The target was a bacterial toxin with the sequence: MAGYRLTIRAEADVEAIYEYSILNFGLERASTYFDSLFDRFALLARYPGLGHDYGDITPGLRRFEQARHSIYYSRLDDGDVQILRILGQWQDPLRHL

The starting minibinder had the sequence: MVIREEAFGDHIFYYLDDGSALVATRDGRIFLRPKAAFLESEAGKSLAVRLFRILERILARQQ

A model of the two together, with the target as the first chain:
Amino acid sequence: MAGYRLTIRAEADVEAIYEYSILNFGLERASTYFDSLFDRFALLARYPGLGHDYGDITPGLRRFEQARHSIYYSRLDDGDVQILRILGQWQDPLRHL
Amino acid sequence: MVIREEAFGDHIFYYLDDGSALVATRDGRIFLRPKAAFLESEAGKSLAVRLFRILERILARQQ
């Protein structure tokens, strides 16, 4: 079954969002959001076509909006998806990819 | 109720009968409770430990 992996930058994105969420919204709300985010990673691994095709920026790039963030990912040769970045809705992907 | 345990480096995952899990240090400190399904992959386990460390750091500042 296809799974997912995170790049080092995507892991840092998740960590930054998590820390910000705890400090600003509390542990309970941060935990709830991160449960949904992890569910989304698994869903994208199962159905990679759910995101929008952003191949004009980088071949194979896809984007899926999750609440206040966008998940940028691609498919790997072994069938896994690789989570590349998790950026806020207001961040320019060209400046952060 | 804990139904399974799994060691992962310096941490232990305690899987609960309600579909969640606890992420703990070997000395028993528990800071994080993800869905158990998240821990089915290596990426999920690694990320859970990283998030645990962030929460641990935040809590240490409050002491």
């Amino acid at each position: 079954m296809a799974g997912y992996r995170l790049t080092i930058r995507a892991e840092a994105d998740v960590e930054a969002i998590y820390e910000y969420s705890i400090l600003n919204f509390g542990l309970e709300r941060a935990s709830t959001y991160f449960d949904s985010l992890f569910d989304r990673f698994a869903l994208l691994a199962r159905y990679p076509g759910l995101g929008h095709d952003y191949g004009d920026i980088t071949p194979g790039l896809r984007r899926f909006e999750q609440a206040r963030h966008s998940i940028y990912y691609s498919r790997l040769d072994d069938g896994d998806v690789q989570i590349l970045r998790i950026l806020g809705q207001w961040q320019d992907p060209l400046r952060h990819l | 109720m804990v139904i399974r345990e799994e060691a992962f480096g310096d941490h232990i995952f305690y899987y609960l009968d309600d579909g969640s899990a606890l992420v703990a240090t070997r000395d028993g400190r528990i800071f994080l409770r993800p869905k158990a399904a998240f821990l089915e992959s290596e990426a999920g386990k690694s990320l859970a430990v990283r998030l645990f460390r962030i929460l641990e750091r935040i809590l240490a500042r409050q002491q």

Every structure and every effect on binding described here was computed, and none was measured by experiment.

## Trial 1: Position 55

The first trial put histidine in place of the binder's Leu55, a helix residue that rested against the target's Leu27. Relative to the parent (the best design so far), the substitution lowered predicted affinity. The variant could not be placed reliably on the target, but a polar ring was probably a poor partner for a leucine.

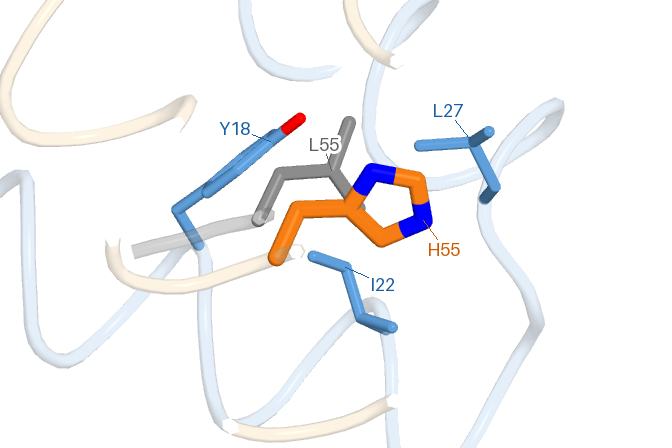
Histidine (orange) in place of Leu55 (gray), with the target's Tyr18, Ile22 and Leu27 in blue. The close-ups each come from a single predicted structure, whose polar contacts are dashed; some don't hold up in repeat predictions, and the text doesn't count them.

## Trial 2: Positions 54 and 58

Asparagine in place of Ile54 was paired with tyrosine in place of Ile58. On the target, Ile54 had touched Glu15, Tyr18 and Glu19, and Ile58 had touched Glu19, Ile22 and Leu23. With these substitutions, the modelled complex weakened. No dependable binding geometry emerged, and either lost hydrophobic surface at 54 or added bulk at 58 could have been responsible.

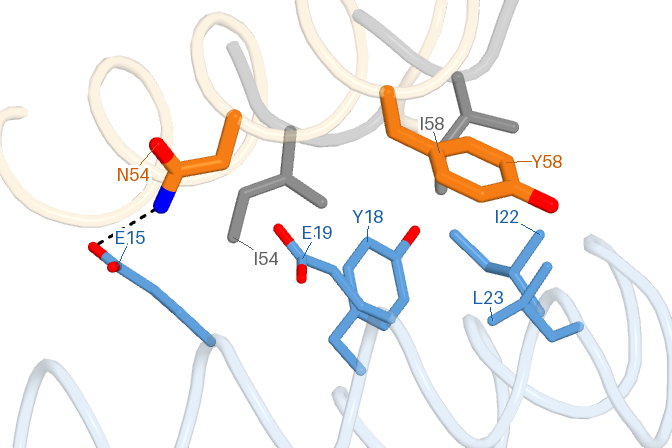
Asparagine and tyrosine in place of Ile54 and Ile58, with the target's Glu15, Tyr18, Glu19, Ile22 and Leu23.

## Trial 3: Positions 42 and 44

Proline was introduced in place of both Glu42, which had no consistent target contact, and Gly44, which grazed the target's Tyr4. The pair reduced predicted affinity. The variant's position on the target was uncertain. Proline lacks the amide hydrogen used in helical hydrogen bonds, so the substitutions may have distorted the start of the binder's helix.

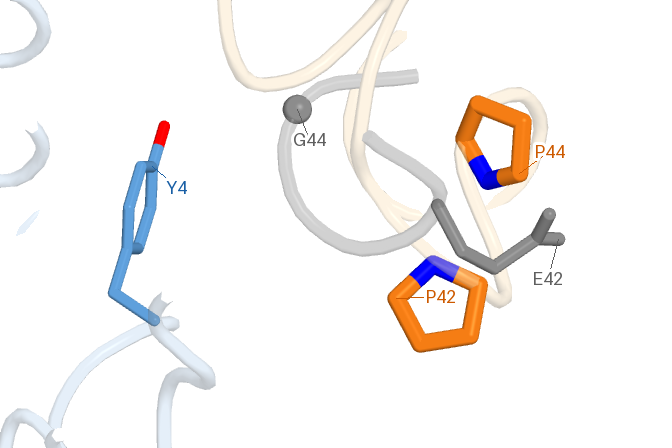
Prolines in place of Glu42 and Gly44, with the target's Tyr4.

## Trial 4: Position 50

Asparagine was tried in place of Arg50, a helix residue that lay against the target's Glu11 and Glu15 and formed salt bridges with both. Predicted engagement of the target persisted almost unchanged, and the parent was kept. The salt bridges may have contributed little net energy, although the variant's own contacts could not be established.

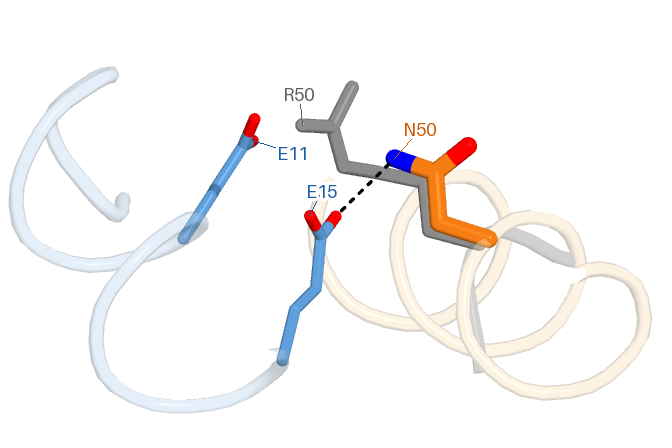
Asparagine in place of Arg50, with the target's Glu11 and Glu15.

## Trial 5: Position 57

Further along the helix, asparagine was put in place of Arg57, which formed a salt bridge with the target's Glu19. So altered, the binder was expected to bind much as before, and the parent remained. The model gave no trustworthy arrangement for this variant, but the outcome suggested that the charge pair was dispensable.

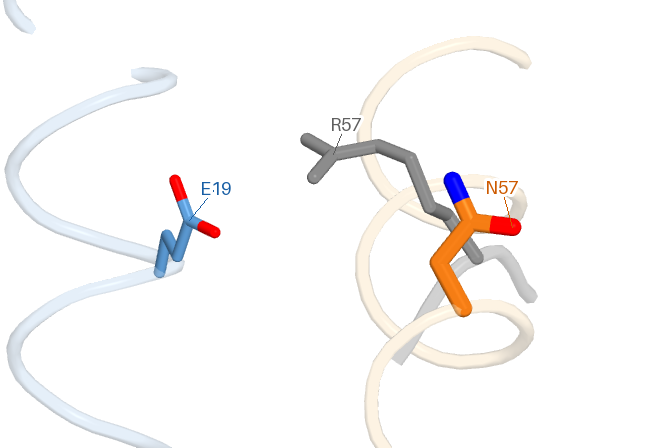
Asparagine in place of Arg57, with the target's Glu19.

## Trial 6: Position 57

Lysine was then evaluated in place of Arg57, keeping a positive charge opposite the target's Glu19. This binder was predicted to bind about as strongly as the parent and was not adopted. The lysine made no lasting contact with the target, again implying that the bridge mattered little, as is common for ion pairs exposed to water.

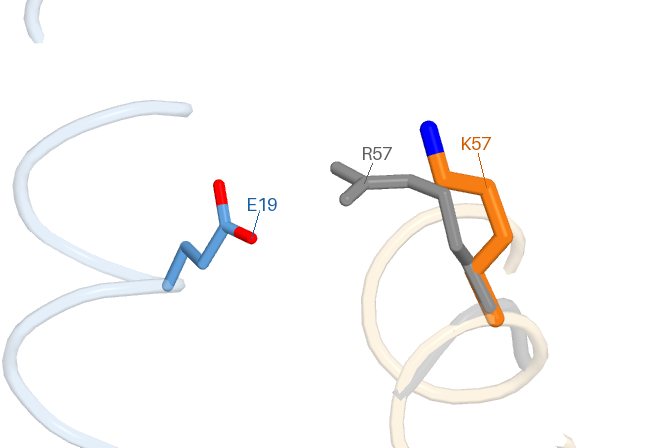
Lysine in place of Arg57, with the target's Glu19.

## Trial 7: Position 44

Lysine was introduced in place of Gly44, which had only brushed Tyr4 on a strand of the target. With the parent as the baseline, the substitution raised predicted affinity, and the variant became the new parent. Lys44 lay against Tyr4 and hydrogen-bonded to its backbone, while the binder's Leu47 gained contact with the target's Glu11 and Glu15. The gain plausibly came from a side chain reaching surface that glycine could not, perhaps helped by better seating of the helix.

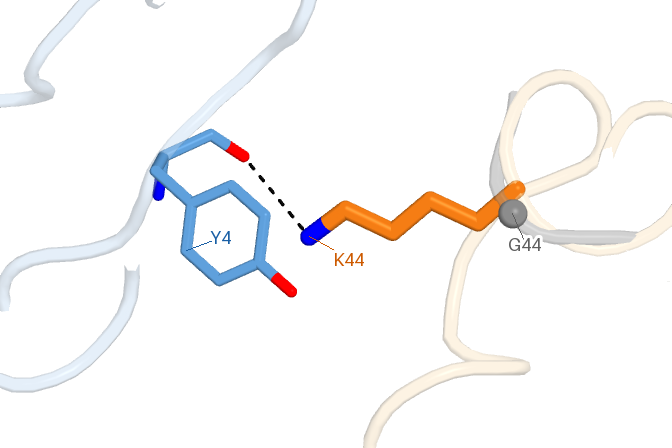
Lysine in place of Gly44, with the target's Tyr4 and the previous binder overlaid on the new pose.

## Trial 8: Position 54

Methionine was put in place of Ile54, which sat against the target's Glu15, Tyr18 and Glu19. Owing to this substitution, the computed complex weakened. Its geometry was too uncertain to interpret. Since methionine is also nonpolar, the site may have depended on the compact, branched shape of isoleucine.

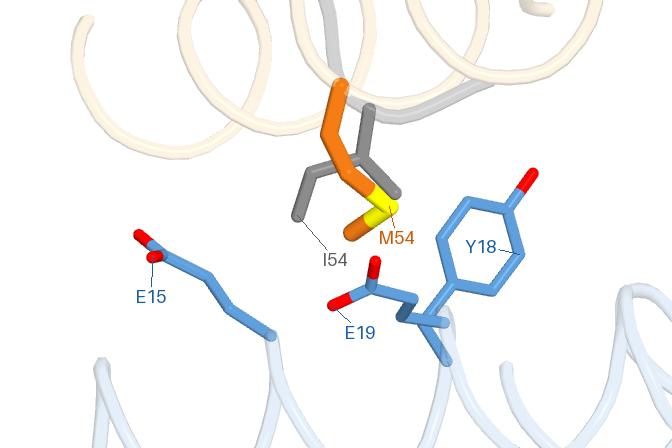
Methionine in place of Ile54, with the target's Glu15, Tyr18 and Glu19.

## Trial 9: Position 51

Tyrosine was tried in place of Leu51, a helix residue nestled against the target's Val14, Glu15 and Tyr18. The substitution sharply weakened predicted affinity. No reliable bound structure was obtained, but a large ring bearing a hydroxyl probably could not fit the space that leucine had filled.

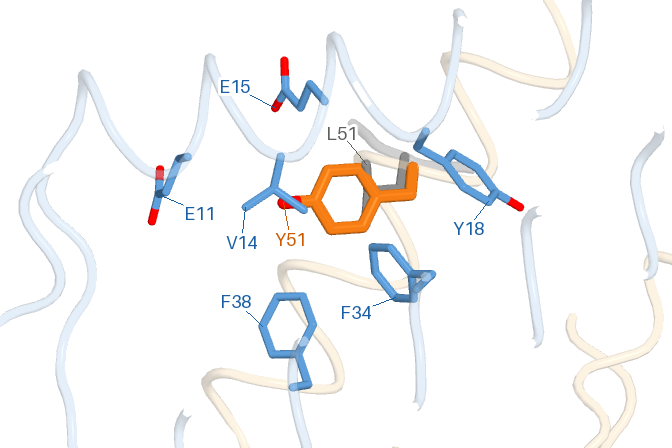
Tyrosine in place of Leu51, with the target's Glu11, Val14, Glu15, Tyr18, Phe34 and Phe38.

## Trial 10: Positions 43 and 44

Methionine in place of Ala43 was combined with glutamate in place of Lys44. Ala43 had lightly touched the target's Glu11, and Lys44 had held its Tyr4. Predicted engagement of the target waned. Met43 reached the target's Arg5, Leu6 and Glu11, and the binder's Phe38 gained the target's Asp35. However, Glu44 hydrogen-bonded to Tyr4 without lysine's packing or backbone bond, and the binder's Leu47 lost Glu11. The losses apparently outweighed the gains, though this trial could not separate the two substitutions.

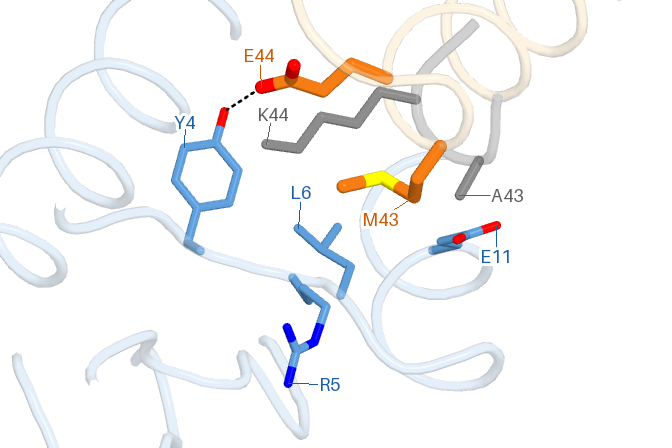
Methionine and glutamate in place of Ala43 and Lys44, with the target's Tyr4, Arg5, Leu6 and Glu11.

## Trial 11: Positions 31 and 34

Lysine in place of Phe31, in a binder loop, accompanied isoleucine in place of Pro34, in its fourth strand. Neither original residue had touched the target consistently. With both installed, the binder was predicted to bind far more tightly, and it became the parent. Lys31 made no regular contact, whereas Ile34 packed against the target's Phe38, and the binder's Lys35 settled against the target's Asp35 and Asp39. Isoleucine suits both a strand and an aromatic partner, which offered a plausible explanation, but neither substitution was tested alone.

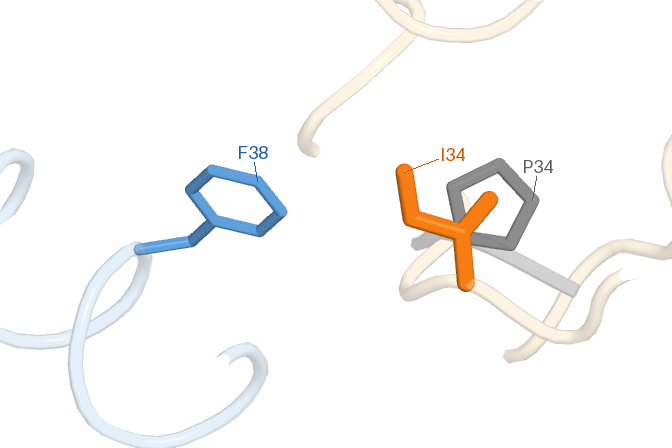
Isoleucine in place of Pro34, with the target's Phe38.

## Trial 12: Positions 44 and 58

Asparagine in place of Lys44 was evaluated with valine in place of Ile58. The lysine had engaged the target's Tyr4, and the isoleucine its Glu19, Ile22 and Leu23. This binder was computed to bind about as strongly as the parent, which was retained. Asn44 only skimmed the target's Tyr4 and Leu6, Val58 kept Ile22 and Leu23, and the binder's Leu47 gained the target's Val14. The backbone bond to Tyr4 thus seemed dispensable in this combination, possibly because nonpolar packing compensated.

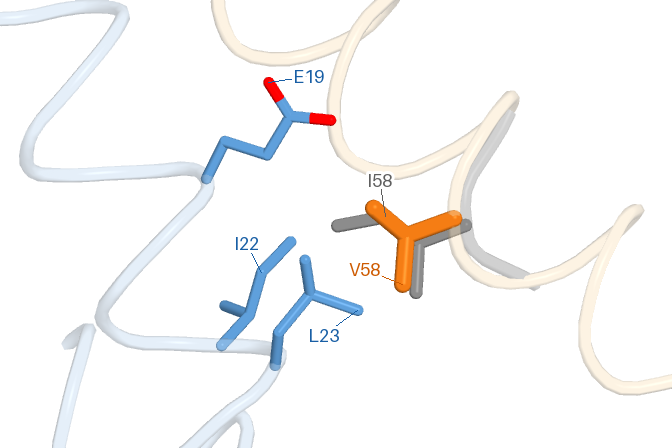
Valine in place of Ile58, with the target's Glu19, Ile22 and Leu23.

## Trial 13: Position 51

Isoleucine was put in place of Leu51, which contacted the target's Val14, Glu15 and Tyr18. Compared with the parent, the substitution lowered predicted affinity. Ile51 kept Val14 and Tyr18 but exchanged Glu15 for the target's Phe34, and the binder's Ile34 lost the target's Phe38. Branching closer to the backbone may have shifted the helix enough to disturb the strand's packing.

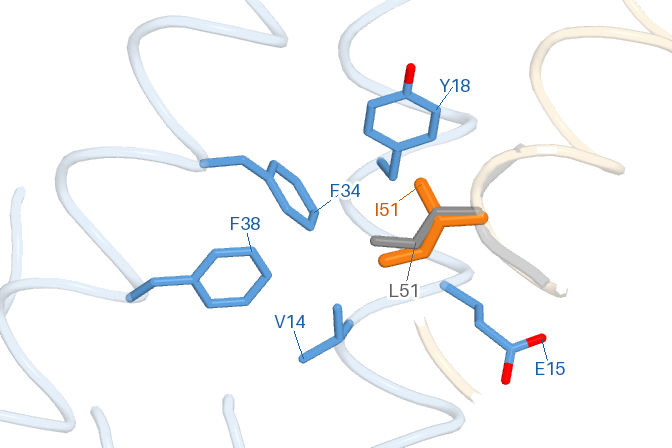
Isoleucine in place of Leu51, with the target's Val14, Glu15, Tyr18, Phe34 and Phe38.

## Trial 14: Position 44

Histidine was tried in place of Lys44, which packed against the target's Tyr4 and bonded to its backbone. The modelled complex stayed about as strong as before, and lysine was kept. His44 reproduced both interactions, which probably explained the tolerance, and the binder's Phe38 also reached Tyr4.

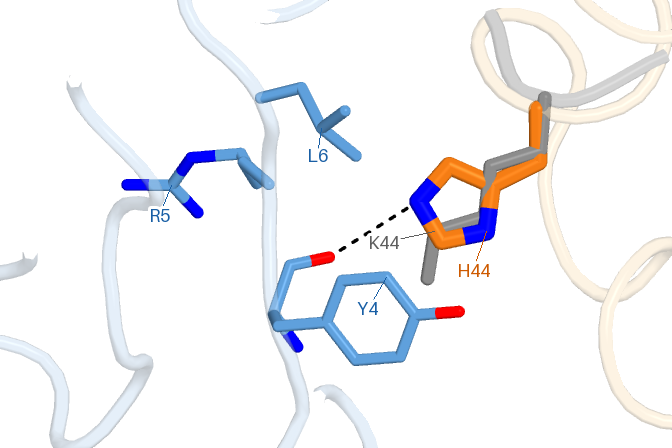
Histidine in place of Lys44, with the target's Tyr4, Arg5 and Leu6.

## Trial 15: Position 55

Tryptophan was introduced in place of Leu55, the partner of the target's Leu27. The substitution greatly reduced predicted affinity. Trp55 touched the target's Ile22 as well as Leu27, so the contacts alone did not explain the result. Taken with the earlier histidine, it suggested that rigid rings fitted this site less well than leucine.

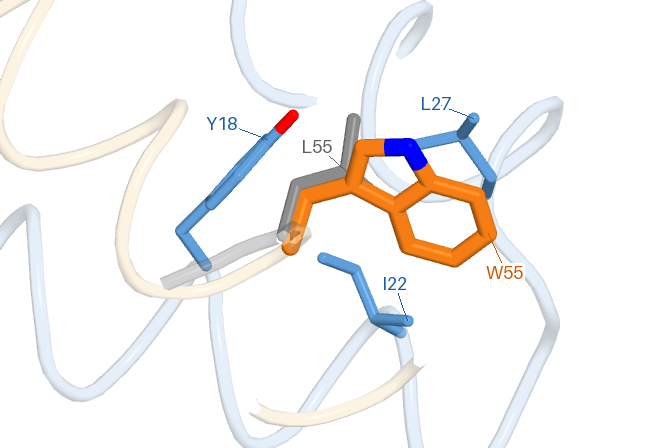
Tryptophan in place of Leu55, with the target's Tyr18, Ile22 and Leu27.

## Trial 16: Positions 38 and 40

In the binder loop before the helix, tyrosine in place of Phe38 was paired with isoleucine in place of Glu40. The phenylalanine had rested on the target's own Phe38, and Glu40 had grazed the target's Tyr4. Predicted engagement waned markedly. Tyr38 touched both of these target residues, Ile40 made no persistent contact, and the binder's Leu32 lost the target's Tyr18. A buried hydroxyl or a reshaped loop could have caused the decline.

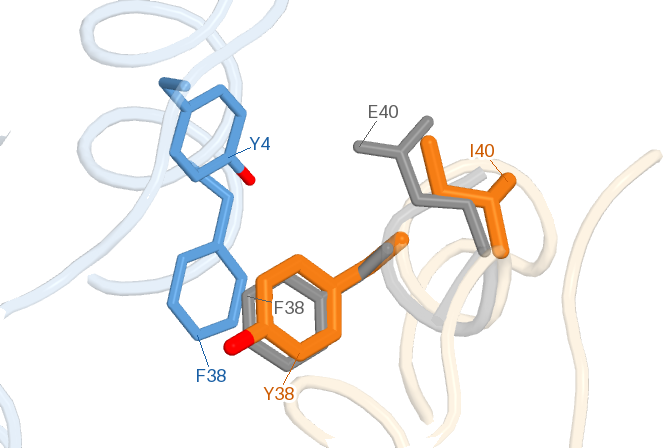
Tyrosine and isoleucine in place of the binder's Phe38 and Glu40, with the target's Tyr4 and Phe38.

## Trial 17: Position 44

Glutamate in place of Lys44, the partner of the target's Tyr4, was now tested alone. With this substitution, the binder was expected to bind more loosely. Glu44 again hydrogen-bonded to Tyr4 without the packing or the backbone bond. The binder's Ile34 and Lys35 lost packing against the target's Phe38 and Asp39, respectively, and its Leu51 traded the target's Val14 for Phe34. A negative charge may have been unfavorable near this largely acidic face, displacing the binder.

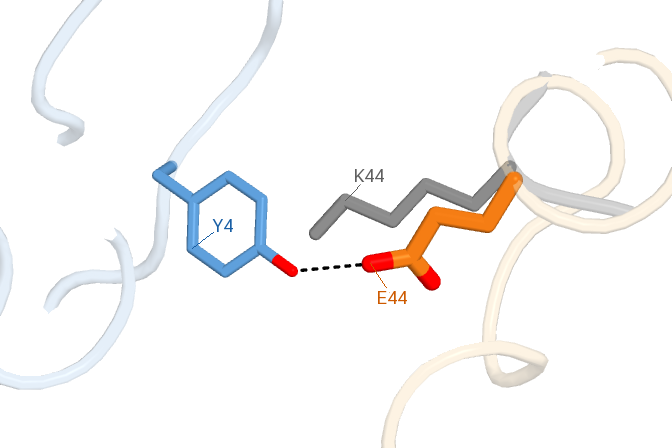
Glutamate in place of Lys44, with the target's Tyr4.

## Trial 18: Positions 35 and 44

Histidine in place of Lys35 was evaluated with valine in place of Lys44. Lys35 had lain against the target's Asp35 and Asp39, forming a salt bridge with the latter, while Lys44 had held the target's Tyr4. This binder was predicted to bind far more weakly than the parent. His35 still touched Asp35 but offered Asp39 only a hydrogen bond, and Val44 had no stable partner. The binder's Leu32 and Ile34 lost the target's Tyr18 and Phe38, although its Leu47 gained the target's Val14. Loosening both sites probably unseated the strand, but the share of each substitution was unresolved.

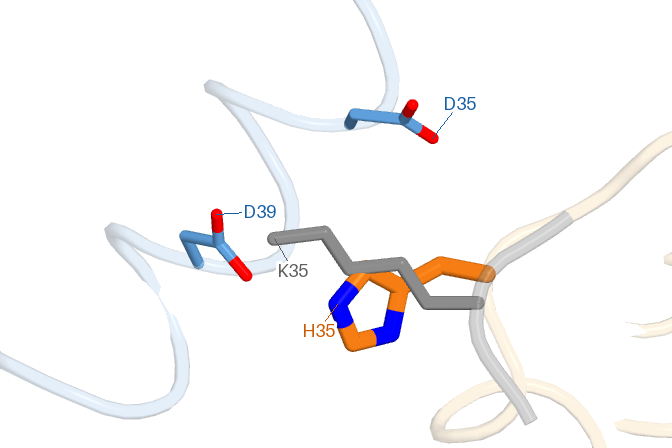
Histidine in place of Lys35, with the target's Asp35 and Asp39.

## The resulting design

The best design came from trial 11 and had the sequence: MVIREEAFGDHIFYYLDDGSALVATRDGRIKLRIKAAFLESEAKKSLAVRLFRILERILARQQ

It carried lysine in place of Phe31, isoleucine in place of Pro34 and lysine in place of Gly44. Its interface was modelled with confidence, and its predicted binding was far stronger than that of the starting design.

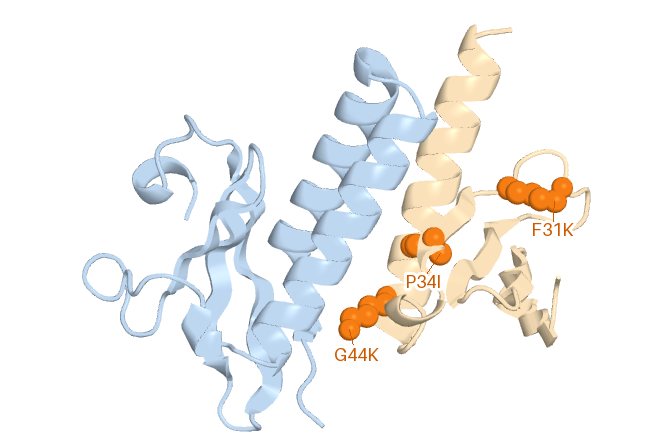
The whole final complex, with the target in pale blue, the binder in pale orange and the side chains that differ from the start as orange spheres.

## What the target favored

The predictions favored a row of aliphatic side chains on the binder's helix, covering the target from Val14 to Leu27. Leucine was preferred at 51 and 55, and isoleucine at 54, while 58 accepted valine for isoleucine in a paired substitution. Leu47, never varied, extended this row toward the target's Glu11. The salt-bridging arginines at 50 and 57 appeared replaceable.

Beside the helix, the favored binder presented Leu32 to the target's Tyr18, nonpolar Ile34 and Phe38 to the target's Phe38, and positively charged Lys35 to the target's Asp35 and Asp39, although none of these positions was varied alone. At 44, lysine or histidine packed against the target's Tyr4 and bonded to its backbone, and asparagine was tolerated alongside Val58.

The predictions argued against large rings at 51 and 55 and glutamate at 44, and, on the evidence of a paired substitution, against prolines early in the helix. Larger side chains sometimes touched more of the target in designs that fared worse, so the predictions appeared to favor a close match of shape over added bulk.